Nanobody design against a DUF5655 domain-containing protein from Marinifilaceae

The target is a DUF5655 domain-containing protein from Marinifilaceae, possibly a single domain of it: MPWTCPNCKRILPGPNQYHSCYITDKETHIKKMGDHVIDTFTLLEEYVNTFENIEILYLKTCIQFKIGANFLSVYPKKDRLVLEYQLHQEEDVFPVIFCKRISKNRVLHRLVIAEPDDFDEQIKDWIKAAYWTVRKK

The starting nanobody, numbered sequentially along its chain, is: EVQLQESGGGLVQAGGSLRLSCAASGRTSDIFGMGWFRQAPGKEREFVAEIYLKRGLTYYADSVKGRFTISRDNAKNTVYLQMNSLKPEDTAVYYCAAGYSFSPEYSYWGQGTQVTVSS

Predicted complex (target, then binder):
């Protein structure tokens, strides 16, 4: 049964699931990344920062982009980024590696990108759709 | 709940091979990825290999690239780690781990299987 942590708002398998709400900084995450991953994250960050009223929260294992609520989580690794976001409908096409309906109105997605060329128009469109899915009017 | 059971560890000469298995049981439809970590005495647990189950994408630590291969059998809910060209430095307890569908962090861990590589 999915559970949303009241502190960090991450979606987890259940309420006693181990995770860290520990807040850190951008530099700590940059140290985990290889050079191509840093370049890829930079492109993603530049794109998301064109959206209105963005807040960024650096947790121990992920970077959250918020418009009040979290619309995109980025899990940096040495050789890749794992992106996690919610849409109203399932969009299960490459490079999506995971889809799961979590409520009537929300489907959780994850995908993997590793280098700047992976950050294409399709991924940008999904991030923008996730922003509007979460943004309240 | 998910339970993970490793097998296939043992003693092997340097240059030899072993194949580890990790069978998942329980609510396996919620597993998005599985991987292997290892821990030598007095050292921190380190990443070895990972596979995302939906598309079969694989990732490896630099120290094992070209020697180890992670693979899956989704029908058996099992992942394998084929370890070739083993070195004494590969000696460790090897742990299987699984990421639950609502977190890309590893939430489930096996009990571990010992791999010992003698020179």
């Amino acid at each position: 049964m999915p559970w949303t942590c009241p502190n960090c708002k991450r979606i987890l398998p259940g309420p006693n699931q181990y995770h860290s709400c520990y807040i850190t900084d951008k530099e700590t995450h940059i140290k985990k990344m290889g050079d191509h991953v840093i370049d890829t994250f930079t492109l993603l960050e530049e794109y998301v920062n064109t959206f209105e009223n963005i807040e960024i929260l650096y947790l121990k294992t992920c970077i959250q982009f918020k418009i009040g609520a979290n619309f995109l989580s980025v899990y940096p690794k040495k050789d890749r980024l794992v992106l996690e976001y919610q849409l109203h409908q399932e969009e299960d096409v490459f490079p999506v590696i995971f889809c799961k309906r979590i409520s009537k109105n929300r489907v959780l997605h994850r995908l993997v990108i590793a280098e700047p060329d992976d950050f294409d128009e399709q991924i940008k469109d999904w991030i923008k759709a996730a922003y509007w899915t979460v943004r309240k009017k | 709940e998910v339970q993970l059971q490793e097998s296939g560890g043992g003693l092997v000469q340097a240059g030899g091979s072993l194949r580890l298995s990790c069978a998942a049981s329980g609510r396996t439809s919620d597993i998005f990825g599985m991987g292997w970590f290892r821990q030598a005495p007095g050292k921190e647990r380190e990443f070895v290999a990972e596979i995302y189950l939906k598309r079969g994408l694989t990732y490896y630590a630099d120290s094992v690239k070209g020697r180890f291969t992670i693979s899956r059998d989704n029908a058996k809910n099992t992942v394998y780690l084929q370890m070739n060209s083993l070195k004494p430095e590969d000696t460790a307890v090897y742990y299987c781990a699984a990421g639950y569908s609502f977190s890309p962090e590893y939430s489930y861990w096996g009990q571990g299987t010992q791999v010992t590589v003698s020179s």

All structures and binding effects described here are computed, and none has been measured.

Mutant F32R+F102L gives a large loss in predicted affinity. In the starting binder, CDR1 Phe32 lies against target Ile97, Phe98 and Arg110, and CDR3 Phe102 against target Pro2, Ile11, Lys100 and Ile102. The mutant has no reliable pose. Removing both rings and bringing a positive charge near Arg110 are plausible causes.

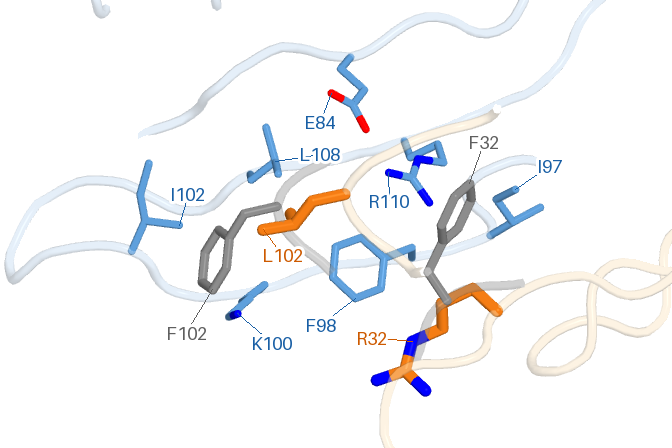
F32R+F102L near target Ile97, Phe98, Lys100 and Arg110, with old side chains gray, new ones orange and target residues blue. Throughout, dashed lines are the polar contacts of just the one model drawn; the text follows the consensus of the predictions, so the two can differ.

The interaction made by R55W+P104N is predicted to keep the strength of the running best, still the starting design. In CDR2, Trp55 gives up the arginine's salt bridge to target Asp92 but covers Val93, Phe94 and Ile97. In CDR3, Asn104 keeps the proline's contact with target Tyr75 and trades Arg110 for Val82. Neither substitution is retained.

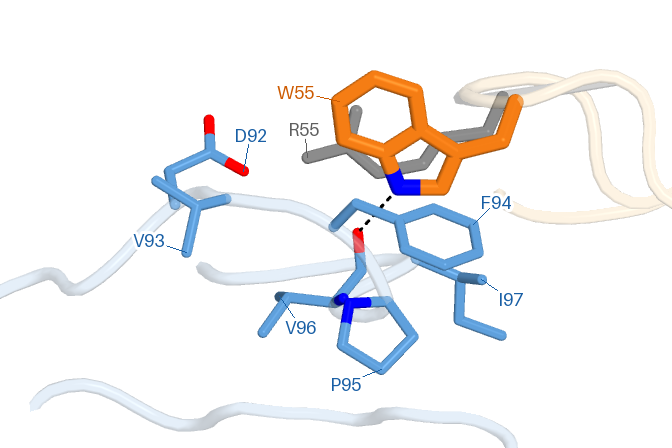
R55W beside the target stretch from Asp92 to Ile97.

Looking at F32V+R55D, the computed binding verdict is strongly unfavorable. No dependable complex emerges. Binder Val32 offers less surface than phenylalanine, and Asp55 puts a negative charge where arginine paired with target Asp92, so repulsion may contribute.

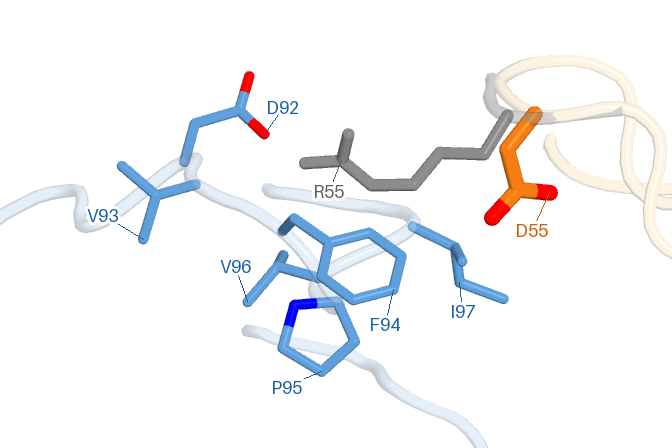
R55D with target Asp92, Phe94 and Val96.

Mutant R55F+Y59R shows a loss in predicted affinity. The binder docks differently: Phe55 meets target Asp125, Trp126 and Ala129 instead of the Asp92 loop. CDR2 residue 59 leaves target Arg80 to hydrogen-bond with His88, close to the like charge of Lys137. This relocation says little about how either substitution suits the original site.

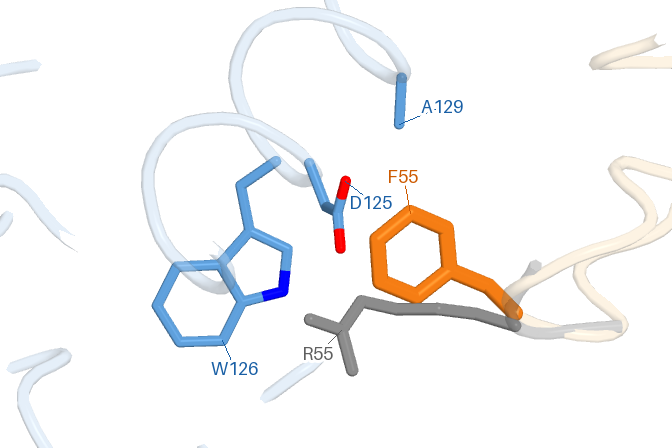
R55F near target Asp125, Trp126 and Ala129, with the old binder laid onto the new pose.

The modelled interaction of Y59N+F102W loses strength against the running best. Binder Asn59 only grazes target Arg80, on which the tyrosine rested, and Trp102 keeps just target Lys100 among the phenylalanine's partners. The pose shifts, breaking the salt bridge from binder Asp30 to Lys100 and drawing binder Phe32 off target Phe98 and Arg110. Either substitution could be responsible.

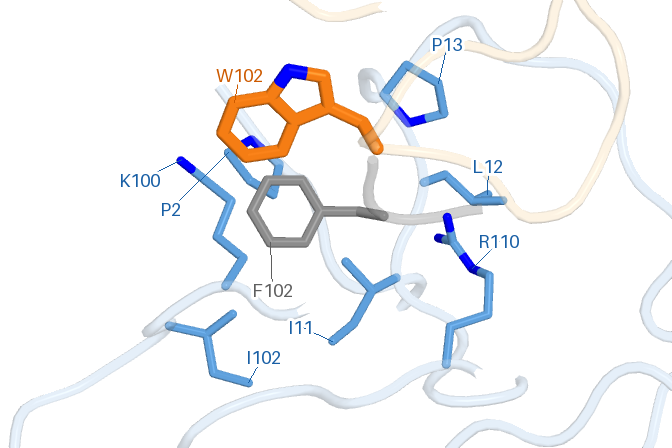
F102W among target Pro2, Ile11, Lys100 and Ile102.

For D30E+K54P, the predicted verdict on binding is strongly unfavorable. Binder Asp30 had paired with target Lys100, and binder Lys54 with target Asp92, but the mutant cannot be placed with confidence. Glutamate preserves the CDR1 charge, whereas proline removes the CDR2 charge and may distort that loop.

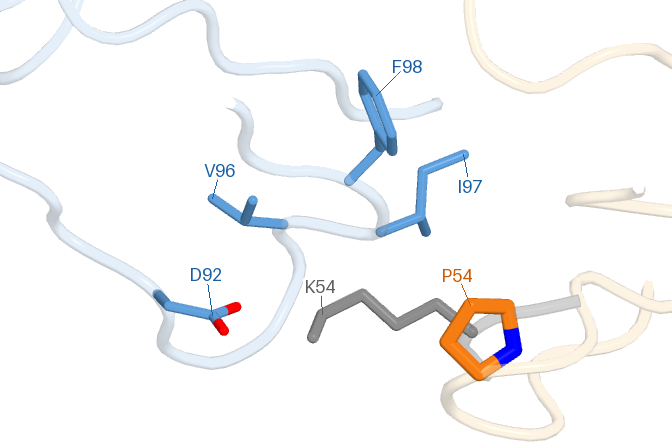
K54P near target Asp92, Val96, Ile97 and Phe98.

Mutant F32V+R55Y brings a large gain in predicted affinity and becomes the running best. Binder Val32 still touches target Ile97 and Phe98. Tyr55 forgoes the salt bridge to target Asp92, lies along Val93, Phe94 and Pro95, and hydrogen-bonds to the Phe94 backbone. The pose shifts, bringing framework Phe47 onto target Asp79 and Arg80, while binder Asp30 and Asp62 lose their salt bridges. F32V+R55D differs only at position 55, so tyrosine clearly outperforms aspartate there, probably because its ring suits this largely nonpolar loop. The contribution of Val32 is not isolated.

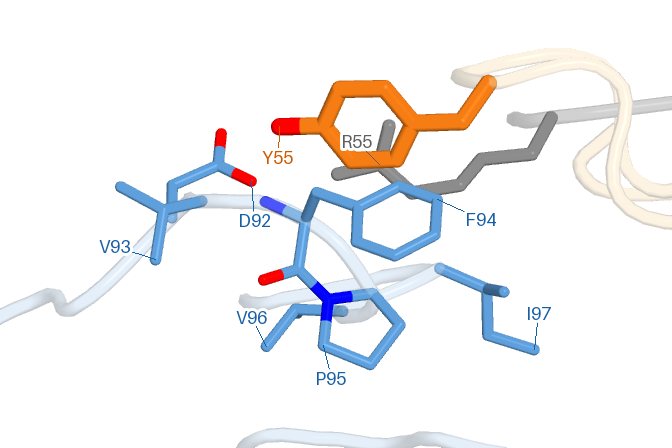
R55Y alongside target Asp92, Val93, Phe94 and Pro95.

The interaction made by Y52Q+S101P is expected to be much weaker than that of the new running best. CDR2 Tyr52 spans target Ile97 and Val112, while glutamine reaches only Ile97. CDR3 Pro101 preserves the serine's contact with target Phe98 and its backbone hydrogen bond to Arg110. Losing the ring may matter, although binder Asp62 also loses hydrogen bonds to target His36 and Asp79.

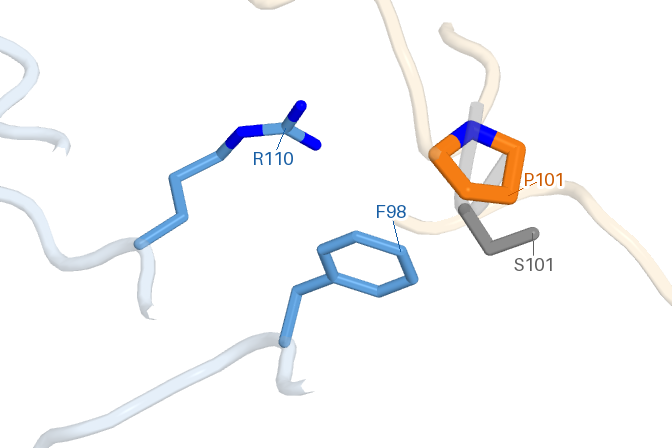
S101P with target Phe98 and Arg110.

Looking at Y52M+S101Y, the modelled binding verdict is strongly unfavorable. Binder Met52 still reaches target Ile97 and Val112, and Tyr101 adds target Lys100 to the serine's contacts, so the contacts do not explain the drop. Like the previous mutant, this one lacks Tyr52, which suggests that the tyrosine itself matters.

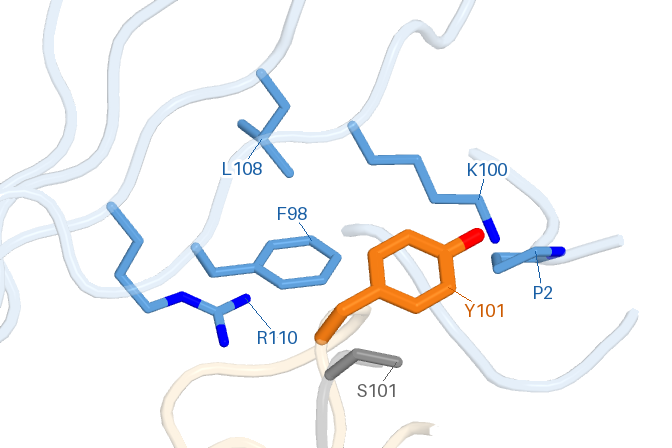
S101Y near target Phe98, Lys100 and Arg110.

Mutant Y59M+S101D comes out about level in predicted affinity and is not kept. Binder Met59 loses the tyrosine's hydrogen bond to the target Val112 backbone but lies against Val112, Ile113 and Ala114. Asp101 adds a salt bridge to target Lys100. These changes may offset each other, or both may matter little.

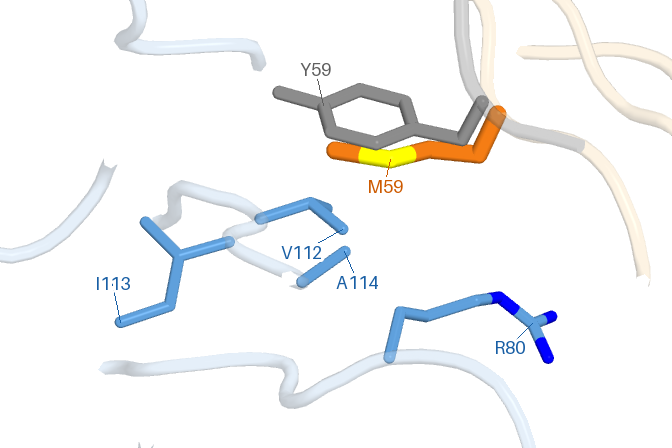
Y59M beside target Arg80, Val112, Ile113 and Ala114.

The computed interaction of L57R+S101D roughly matches the strength of the running best, which stays unchanged. CDR2 Arg57 holds the leucine's contact with target Phe94 but lets go of Pro95. Binder Asp101 again pairs with target Lys100, and again the bridge comes with no net benefit.

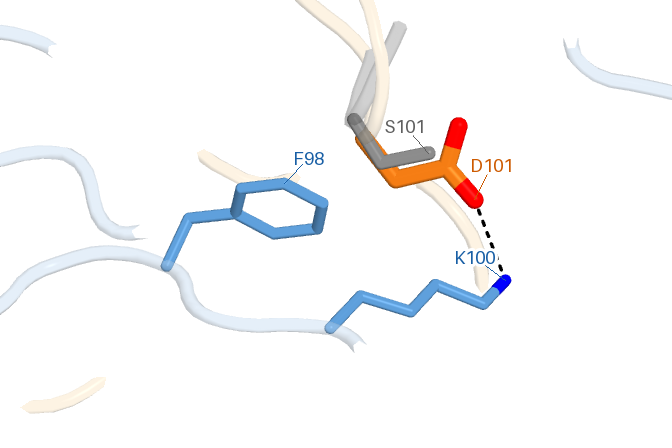
S101D near target Phe98 and Lys100, with the old binder laid onto the new pose.

For K54N+Y55G, the predicted binding verdict is strongly unfavorable. No trustworthy pose is found. The binder loses both the Lys54 charge that pairs with target Asp92 and the Tyr55 ring that covers target Val93 to Pro95, probably leaving CDR2 little grip on this loop.

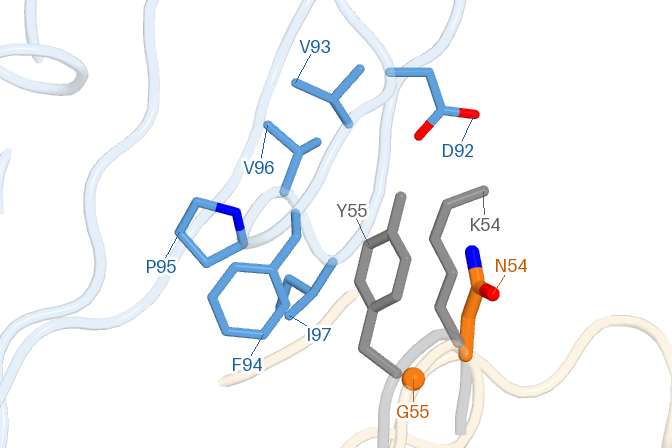
K54N+Y55G laid onto the earlier design's pose, beside target Asp92 to Ile97.

Mutant E105R+Y106R suffers a large loss in predicted affinity. In the running best, CDR3 Glu105 forms a salt bridge with target Lys77, and Tyr106 only brushes target Arg80. The mutant's placement is uncertain, but arginines facing these basic residues would likely be repelled.

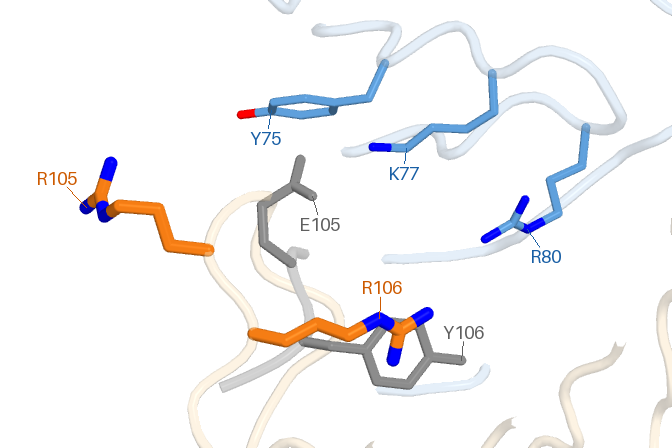
E105R+Y106R laid onto the earlier design's pose, near target Tyr75, Lys77 and Arg80.

The interaction made by F102W+P104I is predicted to gain strength over the running best, and both substitutions carry forward. Binder Phe102 had only a glancing contact with target Arg110, whereas Trp102 spreads across Phe98, Lys100, Ile102 and Leu108 and makes a backbone hydrogen bond to Arg110. Ile104 keeps the proline's partners, target Tyr75, Glu84 and Arg110. The larger ring is a plausible source of the gain, but it is not isolated, and its poorer showing with Y59N suggests that context matters.

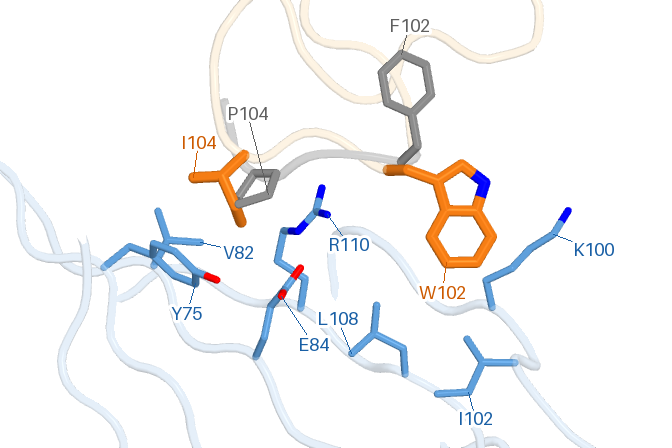
F102W+P104I among target Tyr75, Glu84, Lys100, Ile102, Leu108 and Arg110.

Looking at L57D+S101T, the computed verdict on binding is strongly unfavorable. The complex has no reliable geometry. Binder Asp57 puts a charge where leucine met target Phe94 and Pro95, and the branched Thr101 might crowd its backbone hydrogen bond to target Arg110. The two effects cannot be separated.

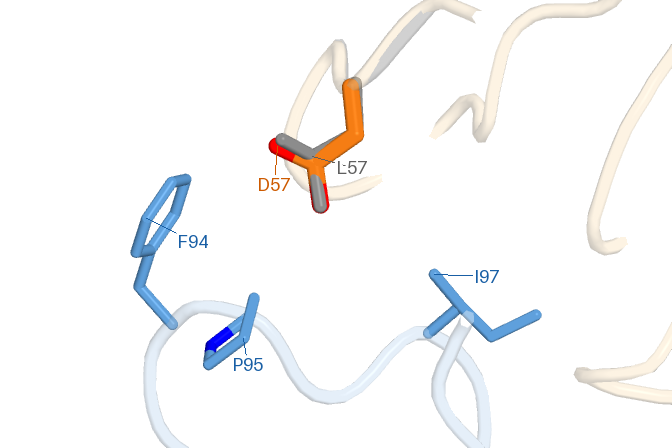
L57D laid onto the earlier design's pose, near target Phe94, Pro95 and Ile97.

Mutant Y52R+Y59K gives a large loss in predicted affinity. The binder's two tyrosines had covered target Ile97, Val112 and Ala114, and without them no convincing pose appears. Flexible cations probably suit this nonpolar patch poorly, especially with target Arg80 nearby.

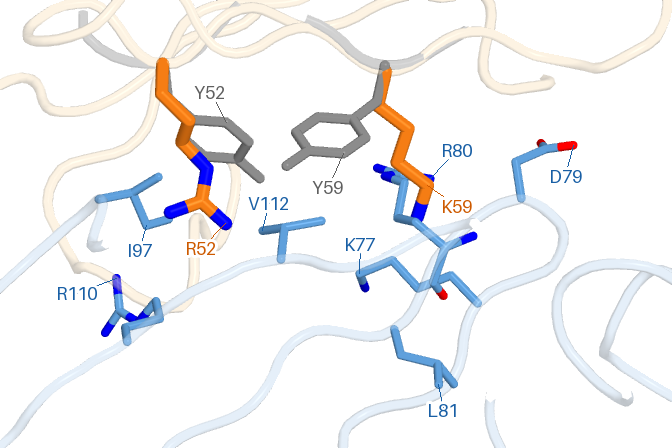
Y52R+Y59K laid onto the earlier design's pose, near target Arg80, Ile97, Arg110 and Val112.

The modelled interaction of L57S+S101Q gains strength over the running best, and both substitutions are kept. Binder Ser57 makes only faint contact with target Phe94 and Ile97, while Gln101 repeats the serine's contacts with target Phe98 and Arg110. Binder Lys54 settles against target Asp92 and Ile97, but binder Tyr55 loses its hydrogen bond to the Phe94 backbone. The contacts offer no clear reason for the gain.

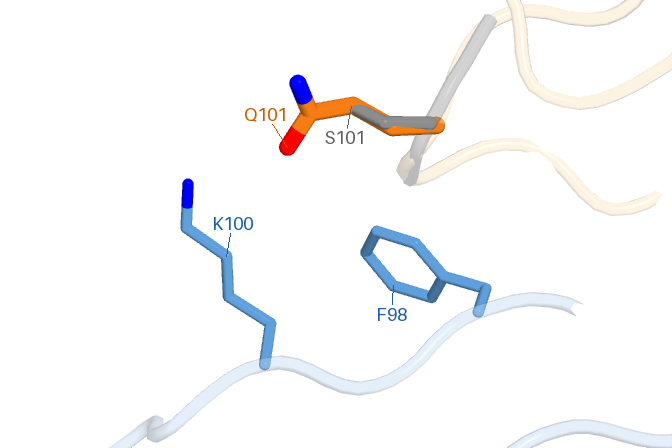
S101Q with target Phe98 and Lys100.

The best design overall is F32V+R55Y+L57S+S101Q+F102W+P104I, which has a confidently modelled interface and is predicted to bind far better than the start: EVQLQESGGGLVQAGGSLRLSCAASGRTSDIVGMGWFRQAPGKEREFVAEIYLKYGSTYYADSVKGRFTISRDNAKNTVYLQMNSLKPEDTAVYYCAAGYQWSIEYSYWGQGTQVTVSS

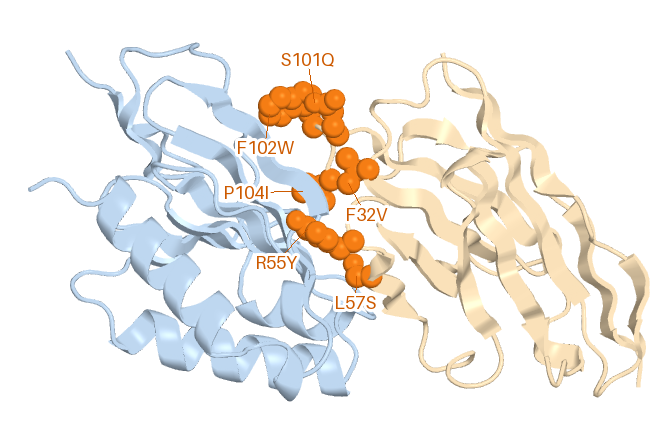
The final complex, with the target pale blue, the binder pale orange and side chains that differ from the start as orange spheres.

The predictions favor a binder that covers the target's Asp92 to Val96 loop and adjoining strands with aromatic side chains. In CDR2 that means Tyr55 on the loop and Tyr52 over target Ile97 and Val112. Every mutant lacking Tyr52 fares far worse, though each carries a second substitution. Binder position 59 appears to want a large, uncharged side chain, tyrosine or methionine, against target Val112 and Ala114. In CDR3, the favored pair is Trp102, over target Phe98, Lys100, Ile102 and Leu108, and Ile104, against target Tyr75. The backbone of binder residues 101 to 103 hydrogen-bonds to target Arg110. Valine suffices at binder position 32 alongside Tyr55, and Ser57 and Gln101 are favored as a pair.

Around that core, the predictions favor complementary charges: binder Glu50, Lys54, Lys65 and Glu105 meet target Arg80, Asp92, Glu115 and Lys77 respectively. They argue against aspartate at binder position 55 or 57, proline at 54, glycine at 55, and positive charges at 32, 52, 59, 105 or 106. Because the substitutions come in pairs, most of these cautions apply to a combination and are less certain for any single residue.